The target was a Blautia protein annotated as an NTP pyrophosphohydrolase MazG putative catalytic core domain-containing protein.

Target sequence: METWKNRDMIYDVVIGAVEEGNANPEVKTVFGEDSLCEKLYEKIYQTKEKLSQRLGKEGEEDADIEKIINNMFDICRIVGNKMYEYGKMDTSK

Starting minibinder sequence: MTDQEILLFYLDLGEERGDAAAKEIKEEEGDEDAPETKRKVRRVRRYYFLQGLVAAAAIILALRRSS

Predicted structure:
């Protein structure tokens, strides 16, 4: 019964919008220190900085845009997998 | 608008929102060098930046599908 009232908070913790808390102690962010998602985010940001500083035109810029978008999709997949795991735990009782 | 222009526009918007949220956290916490404050600042900056990225990617990919 109590699991339904915290559903919206699970996503916010998982995506790192809200700090992990005592209400759902088993729910962890995917952006933990040294996590894959934190590394993907850092690479996105570094590549965006390269794009912002570059005076060049095409080619390398297109590759950097693709890296940013692909890393975003990898993060989305990991978040989705985590939400599926938590959904299974919620119904397993 | 080029894909780069769309991307940088929305990522810059996300950074602006993150900086505003970070400023509020630093003012509320009083010690911006405290480890807990730094974690909160990093968290909100990352969140808003990725929010901007999702918006930019949706627009870029939709435009690519129409061509």
């Amino acid at each position: 019964m109590e699991t339904w009232k915290n559903r919206d908070m699970i996503y916010d913790v998982v995506i790192g919008a809200v700090e992990e808390g005592n209400a759902n102690p088993e729910v962890k962010t995917v952006f933990g220190e040294d996590s894959l998602c934190e590394k993907l985010y850092e690479k996105i940001y570094q590549t965006k900085e390269k794009l912002s500083q570059r005076l060049g035109k095409e080619g390398e810029e297109d590759a950097d845009i693709e890296k940013i978008i692909n890393n975003m999709f990898d993060i989305c997949r990991i978040v989705g997998n985590k939400m599926y795991e938590y959904g299974k735990m919620d119904t397993s009782k | 608008m080029t894909d780069q222009e769309i991307l940088l526009f929305y990522l810059d918007l996300g950074e602006e929102r993150g900086d505003a949220a970070a400023k509020e956290i630093k003012e509320e916490e009083g010690d911006e060098d405290a480890p807990e404050t730094k974690r909160k600042v990093r968290r909100v900056r990352r969140y808003y930046f990725l929010q901007g990225l999702v918006a930019a990617a949706a627009i870029i990919l939709a435009l690519r599908r129409s061509s």

All structures and binding effects described here were computed, not measured.

The first mutant, R64K, altered an arginine on the binder's second helix that formed a salt bridge with target E66. Predicted binding diminished relative to the parent (the best design so far, here the starting sequence). The mutant could not be placed reliably on the target. Since lysine keeps the positive charge, arginine's longer reach or forked tip may have mattered.

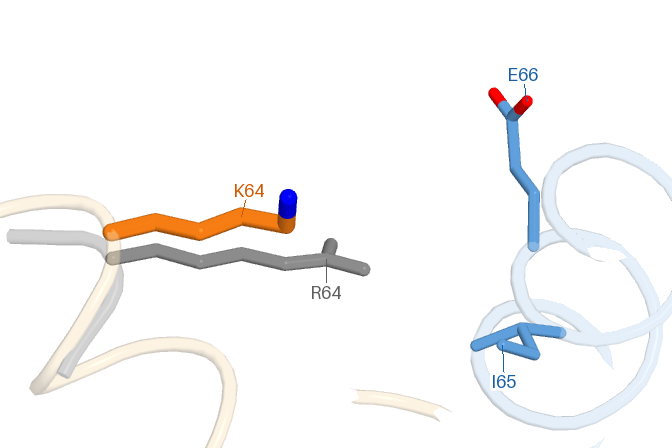
R64K beside target I65 and E66, with the old side chain in gray, the new one in orange and target residues in blue. Here and below, any dashes link polar atoms that lie close in one sampled model; a bond that most other predictions lack is treated as absent in the text.

V54T replaced a second-helix valine that rested against target M72. Here the substitution sharply lowered predicted binding and left the binder's position uncertain. Threonine has nearly valine's shape but trades a methyl for a hydroxyl, so the likely cost was burying a polar group against methionine.

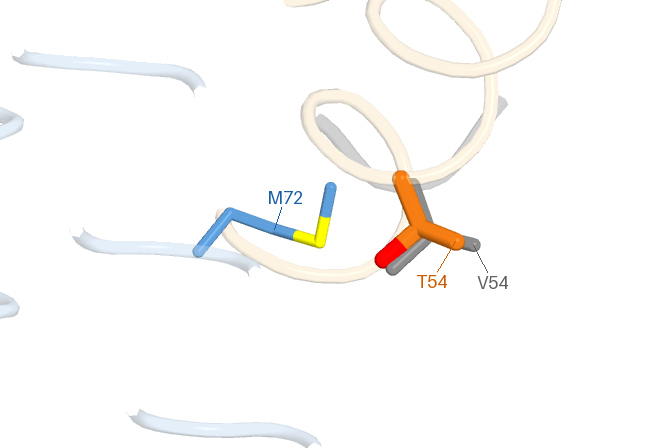
V54T beside target M72.

Q4A+D12N+E16A changed the first helix. Binder Q4 hydrogen-bonded to the backbone of target L51 and touched target E61, binder D12 paired with target K48, and binder E16 had no lasting contact. With these substitutions, the binder was predicted to bind less tightly. No dependable complex emerged. Losing the charge pair with K48 may have hurt, but the three effects could not be separated.

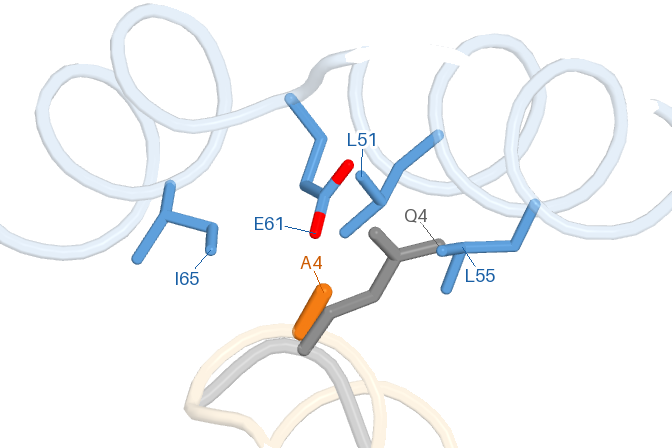
Q4A among target L51, L55, E61 and I65.

L8S+R43Y+R46H involved both helices. Binder L8 touched target K48, R43 lay along the target loop from G16 to E19, and R46 met target F31 and Y41 while pairing with E38. The combination yielded a binder expected to grip far less firmly than the parent. Its contacts were unresolved, though losing a nonpolar side chain and two long, charged ones could have weakened several sites at once.

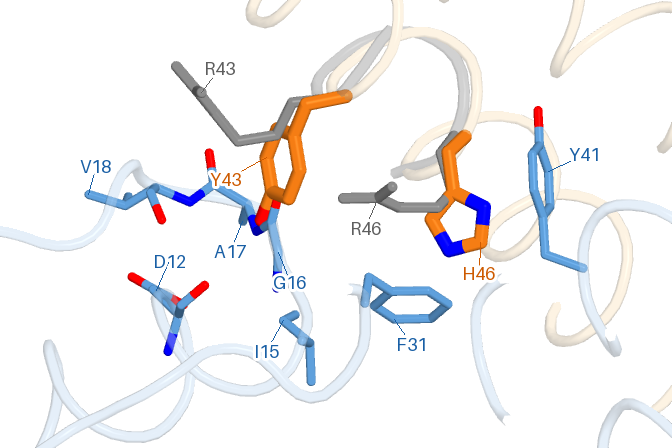
R43Y and R46H overlaid on the parent's pose, near target I15 to V18, F31 and Y41.

In D3E+Y47P+A62S, the original D3 only grazed target I65, Y47 leaned on target I15 and A17, and A62 had no steady partner. The variant looked like a much worse binder in the prediction, with no trustworthy placement. Proline was the natural suspect, because it breaks a helix's backbone hydrogen bonding, but it was not tested alone.

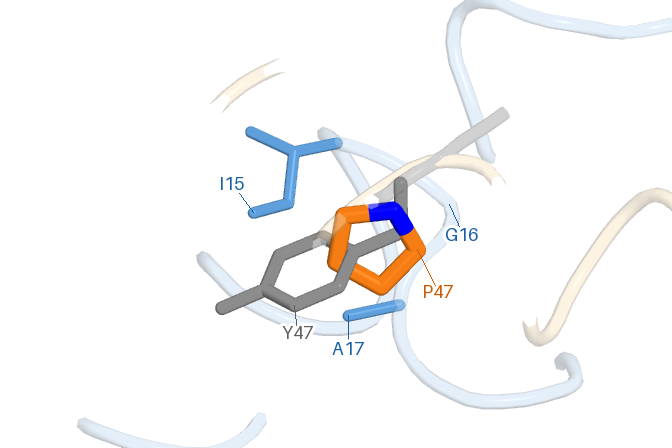
Y47P overlaid on the parent's pose, beside target I15, G16 and A17.

L11Y enlarged a first-helix leucine that lay against target K48. Introduced into the parent, it was a large setback for predicted binding. No new contacts could be assigned. Leucine suits the hydrocarbon stem of a lysine, and a rigid tyrosine ring may not have fitted the same space.

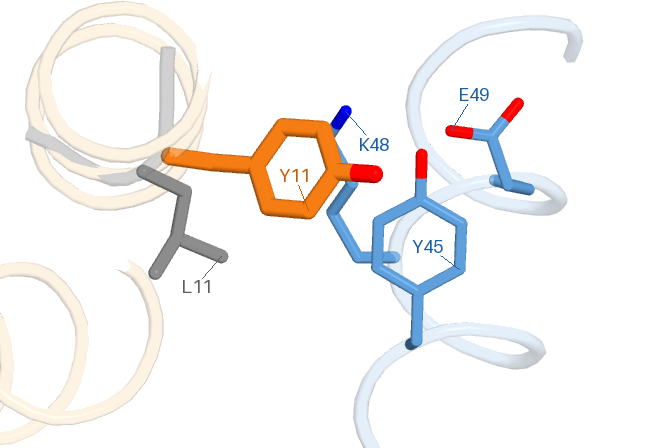
L11Y overlaid on the parent's pose, near target Y45, K48 and E49.

Mutant R43Y+L53F+L61R replaced the binder's arginine along the G16 to E19 loop, its leucine against target I44, I68 and M72, and its leucine against target F73. Modelled binding diminished greatly, and the bound arrangement was unclear. Lost loop contacts, crowding by phenylalanine and a charge on a nonpolar patch were all plausible causes.

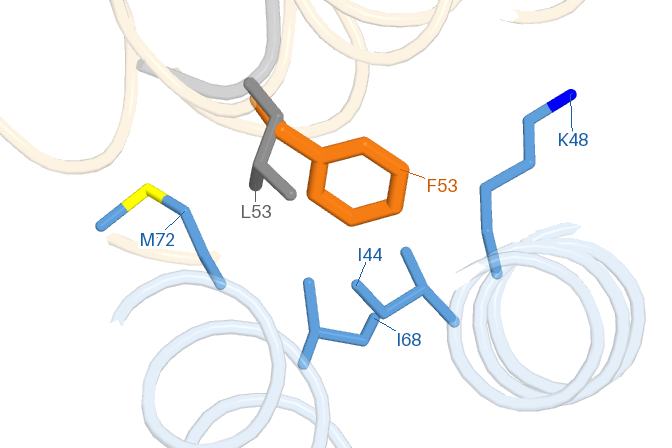
L53F overlaid on the parent's pose, among target I44, K48, I68 and M72.

Q4E put an acid in place of the glutamine that touched target E61 and hydrogen-bonded to the backbone of target L51. Here the substitution lowered predicted binding. The structure was too uncertain to show why, but a new negative charge beside E61 would probably be repelled.

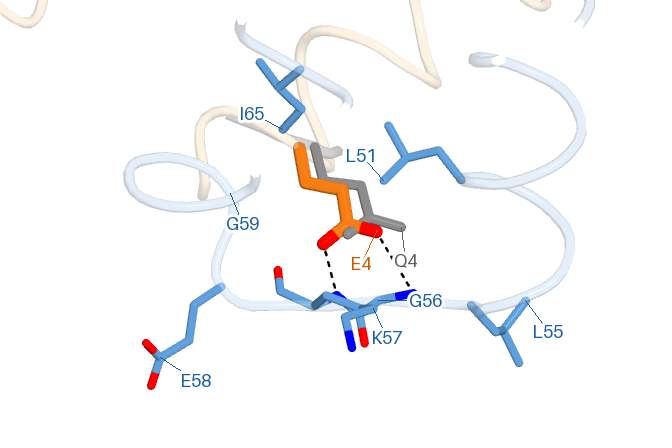
Q4E near target L51, L55 to G59 and I65.

R46L exchanged the arginine that lay against target F31 and Y41 and formed a salt bridge with E38. With leucine there, the binder was predicted to bind far less tightly, and it found no convincing position. Leucine can pack against aromatic rings, so the result suggested that this site also needed arginine's length or charge.

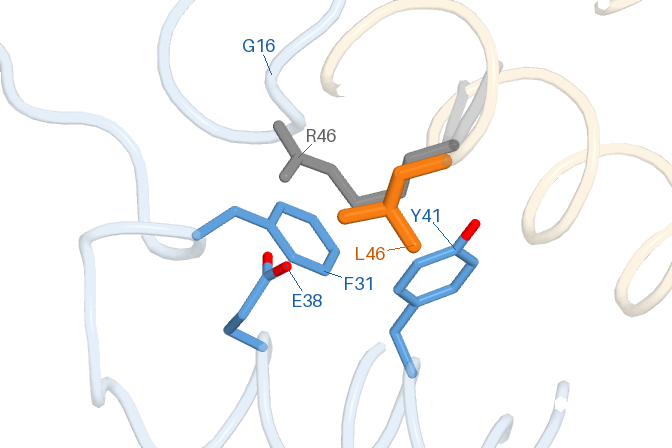
R46L overlaid on the parent's pose, near target G16, F31, E38 and Y41.

R43L+L50Y+R64K altered binder R43 on the target loop, L50 against target F31 and Y41, and R64 opposite target E66. It yielded a binder expected to hold the target much less firmly than the parent, with no reliable geometry. R64K had already hurt alone, and a shorter residue 43 or a bulkier residue 50 may have added to the loss.

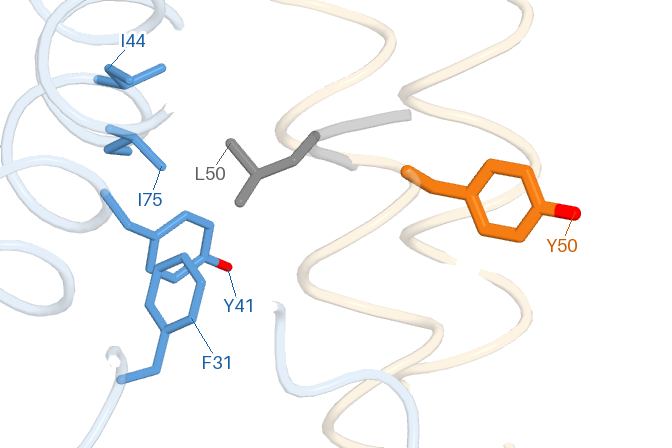
L50Y overlaid on the parent's pose, among target F31, Y41, I44 and I75.

D3E+I25V+A57V made three conservative changes. Binder D3 barely reached target I65, I25 had no lasting target contact, and A57 sat against target M72. The variant looked like a better binder in the prediction and became the new parent. V57 reached target I69 and F73 as well as M72, while E3 sat near the like-charged target E66 and V25 still had no partner. Elsewhere, binder L8 gained target S52, while binder L7, F49 and L53 lost target I65, K48 and I68, respectively. Fuller nonpolar packing by V57 seemed the likeliest benefit, although no mutant isolated it.

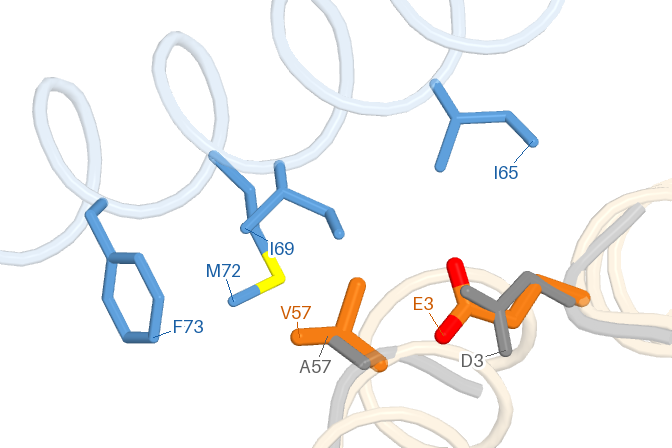
A57V and D3E with target I65, I69, M72 and F73.

R43V replaced an arginine that, in this parent, lay on target G16, V18 and E19, hydrogen-bonded to the A17 backbone and formed a salt bridge with E19. The substitution was a major setback for computed binding, and the complex was poorly defined. Valine was probably too short to follow the loop, and its side chain could supply neither polar interaction.

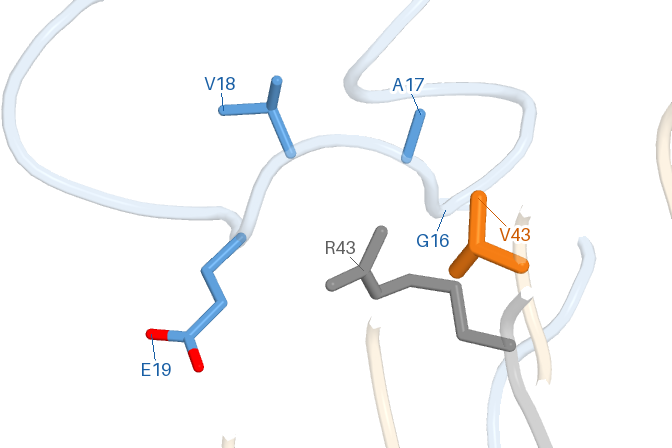
R43V beside target G16, A17, V18 and E19.

Mutant Q4L+R43Y+L50A changed the binder's glutamine by target L51 and E61, the same loop-binding arginine, and its leucine against target F31 and Y41. Predicted binding diminished steeply, leaving no contacts that could be trusted. Lost polar bonds to the loop or a cavity left by A50 could have contributed, and the part played by Q4L remained unknown.

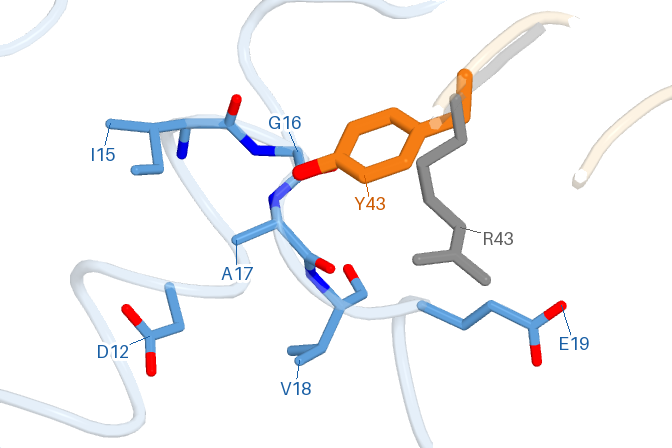
R43Y overlaid on the parent's pose, near target D12 and I15 to E19.

E15A trimmed a first-helix glutamate that touched and hydrogen-bonded to target Y45 and paired with target K48, though it also lay near the negative target E49. Here the substitution lowered predicted binding. A15 made no steady contact, while binder R43 gained packing against target A17. The interactions with Y45 and K48 apparently outweighed any repulsion from E49.

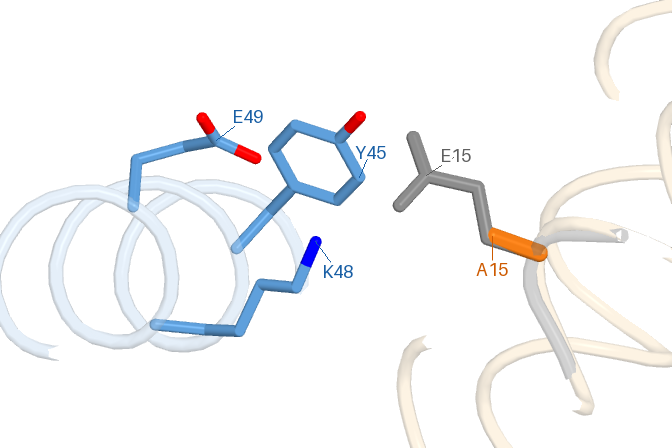
E15A beside target Y45, K48 and E49.

Q4Y set an aromatic ring where glutamine had met target E61 and the L51 backbone. With this substitution, the binder was predicted to bind much less tightly. Its placement was uncertain, but tyrosine may have been too bulky for the start of the first helix to settle against the target.

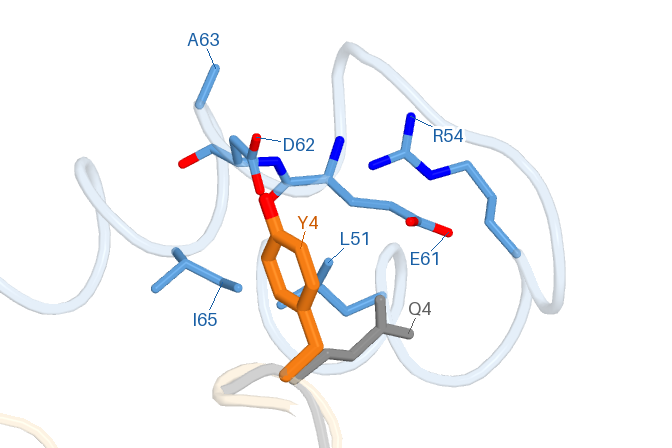
Q4Y overlaid on the parent's pose, near target L51, R54, E61 and I65.

E15F+F49Y+R64E altered binder E15 at target Y45 and K48, F49 against target Y41, I44 and Y45, and R64 opposite target E66. It yielded a binder expected to grip far less firmly than the parent, with no clear bound structure. Single substitutions at 15 and 64 had already been costly, and E64 would probably repel target E66. The added hydroxyl at 49 could not be judged separately.

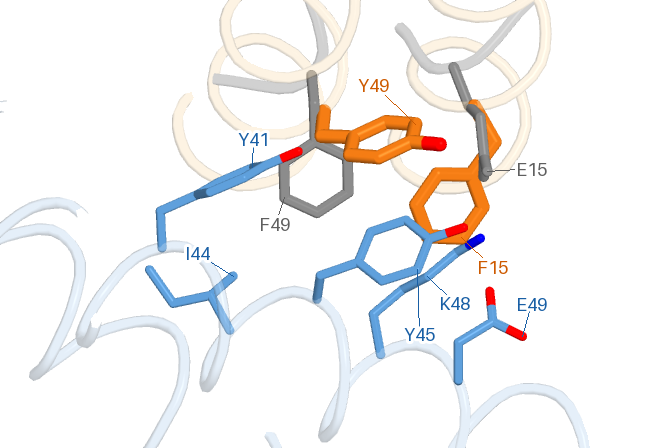
F49Y and E15F overlaid on the parent's pose, with target Y41, I44, Y45, K48 and E49.

L8Y enlarged a first-helix leucine that now nestled against target L51 and S52. In the prediction, the variant looked like a far worse binder than the parent and could not be positioned with confidence. As at binder position 11, the ring may have demanded more room than the facing target helix allowed.

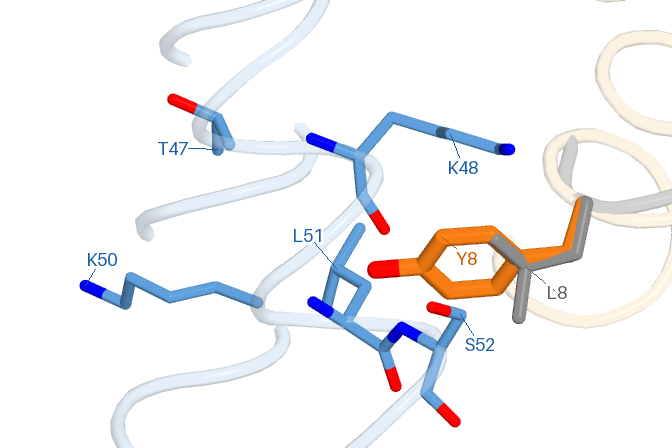
L8Y overlaid on the parent's pose, near target K48, L51 and S52.

Q4A, this time alone, removed the side chain that touched target E61 and hydrogen-bonded to the L51 backbone. Introduced into the parent, it was a large improvement for predicted binding and was kept. A4 packed against target L51, binder L7 regained target I65, and binder L8 added target L55. Small, helix-favoring alanine probably let its neighbors pack well enough to outweigh the lost hydrogen bond. The earlier loss with Q4A+D12N+E16A may therefore have come from the other two substitutions, although the parent also differed.

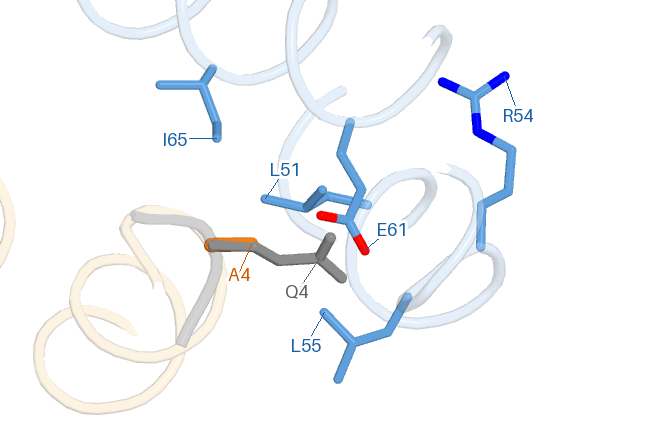
Q4A among target L51, R54, L55, E61 and I65.

The best design was thus D3E+Q4A+I25V+A57V, which had a confidently modelled interface and was predicted to bind far better than the starting minibinder.

Final sequence: MTEAEILLFYLDLGEERGDAAAKEVKEEEGDEDAPETKRKVRRVRRYYFLQGLVAAVAIILALRRSS

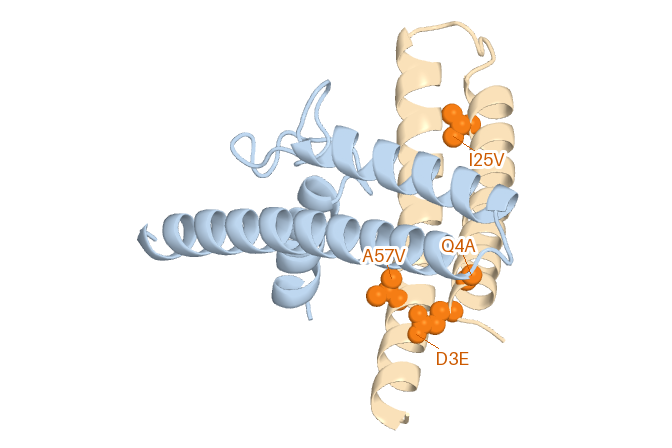
The final complex, with the target in pale blue, the binder in pale orange and the side chains changed by D3E+Q4A+I25V+A57V as orange spheres.

For this target, the predictions favored a closely fitted nonpolar face on the binder's second helix. F49, L50 and L53 covered target F31, Y41, I44, Y45 and M72, while V57 and L61 extended the patch to target I69 and F73, and position 54 preferred valine to threonine. Arginines bordered this face: binder R43 lay with Y47 along target I15 to E19, R42 paired with target E38 and E42, R46 with target E38, and R64 with target E66. On the first helix, the favored design had a small alanine at 4, leucines at 7, 8 and 11, and acids at 12 and 15 facing target K48.

The predictions argued against tyrosine at binder positions 4, 8 and 11, an acid at 4, a hydroxyl at 54, and shortening E15, R43, R46 or R64. Proline within the second helix and a charge at 61 also seemed best avoided, though each was tried only alongside other substitutions.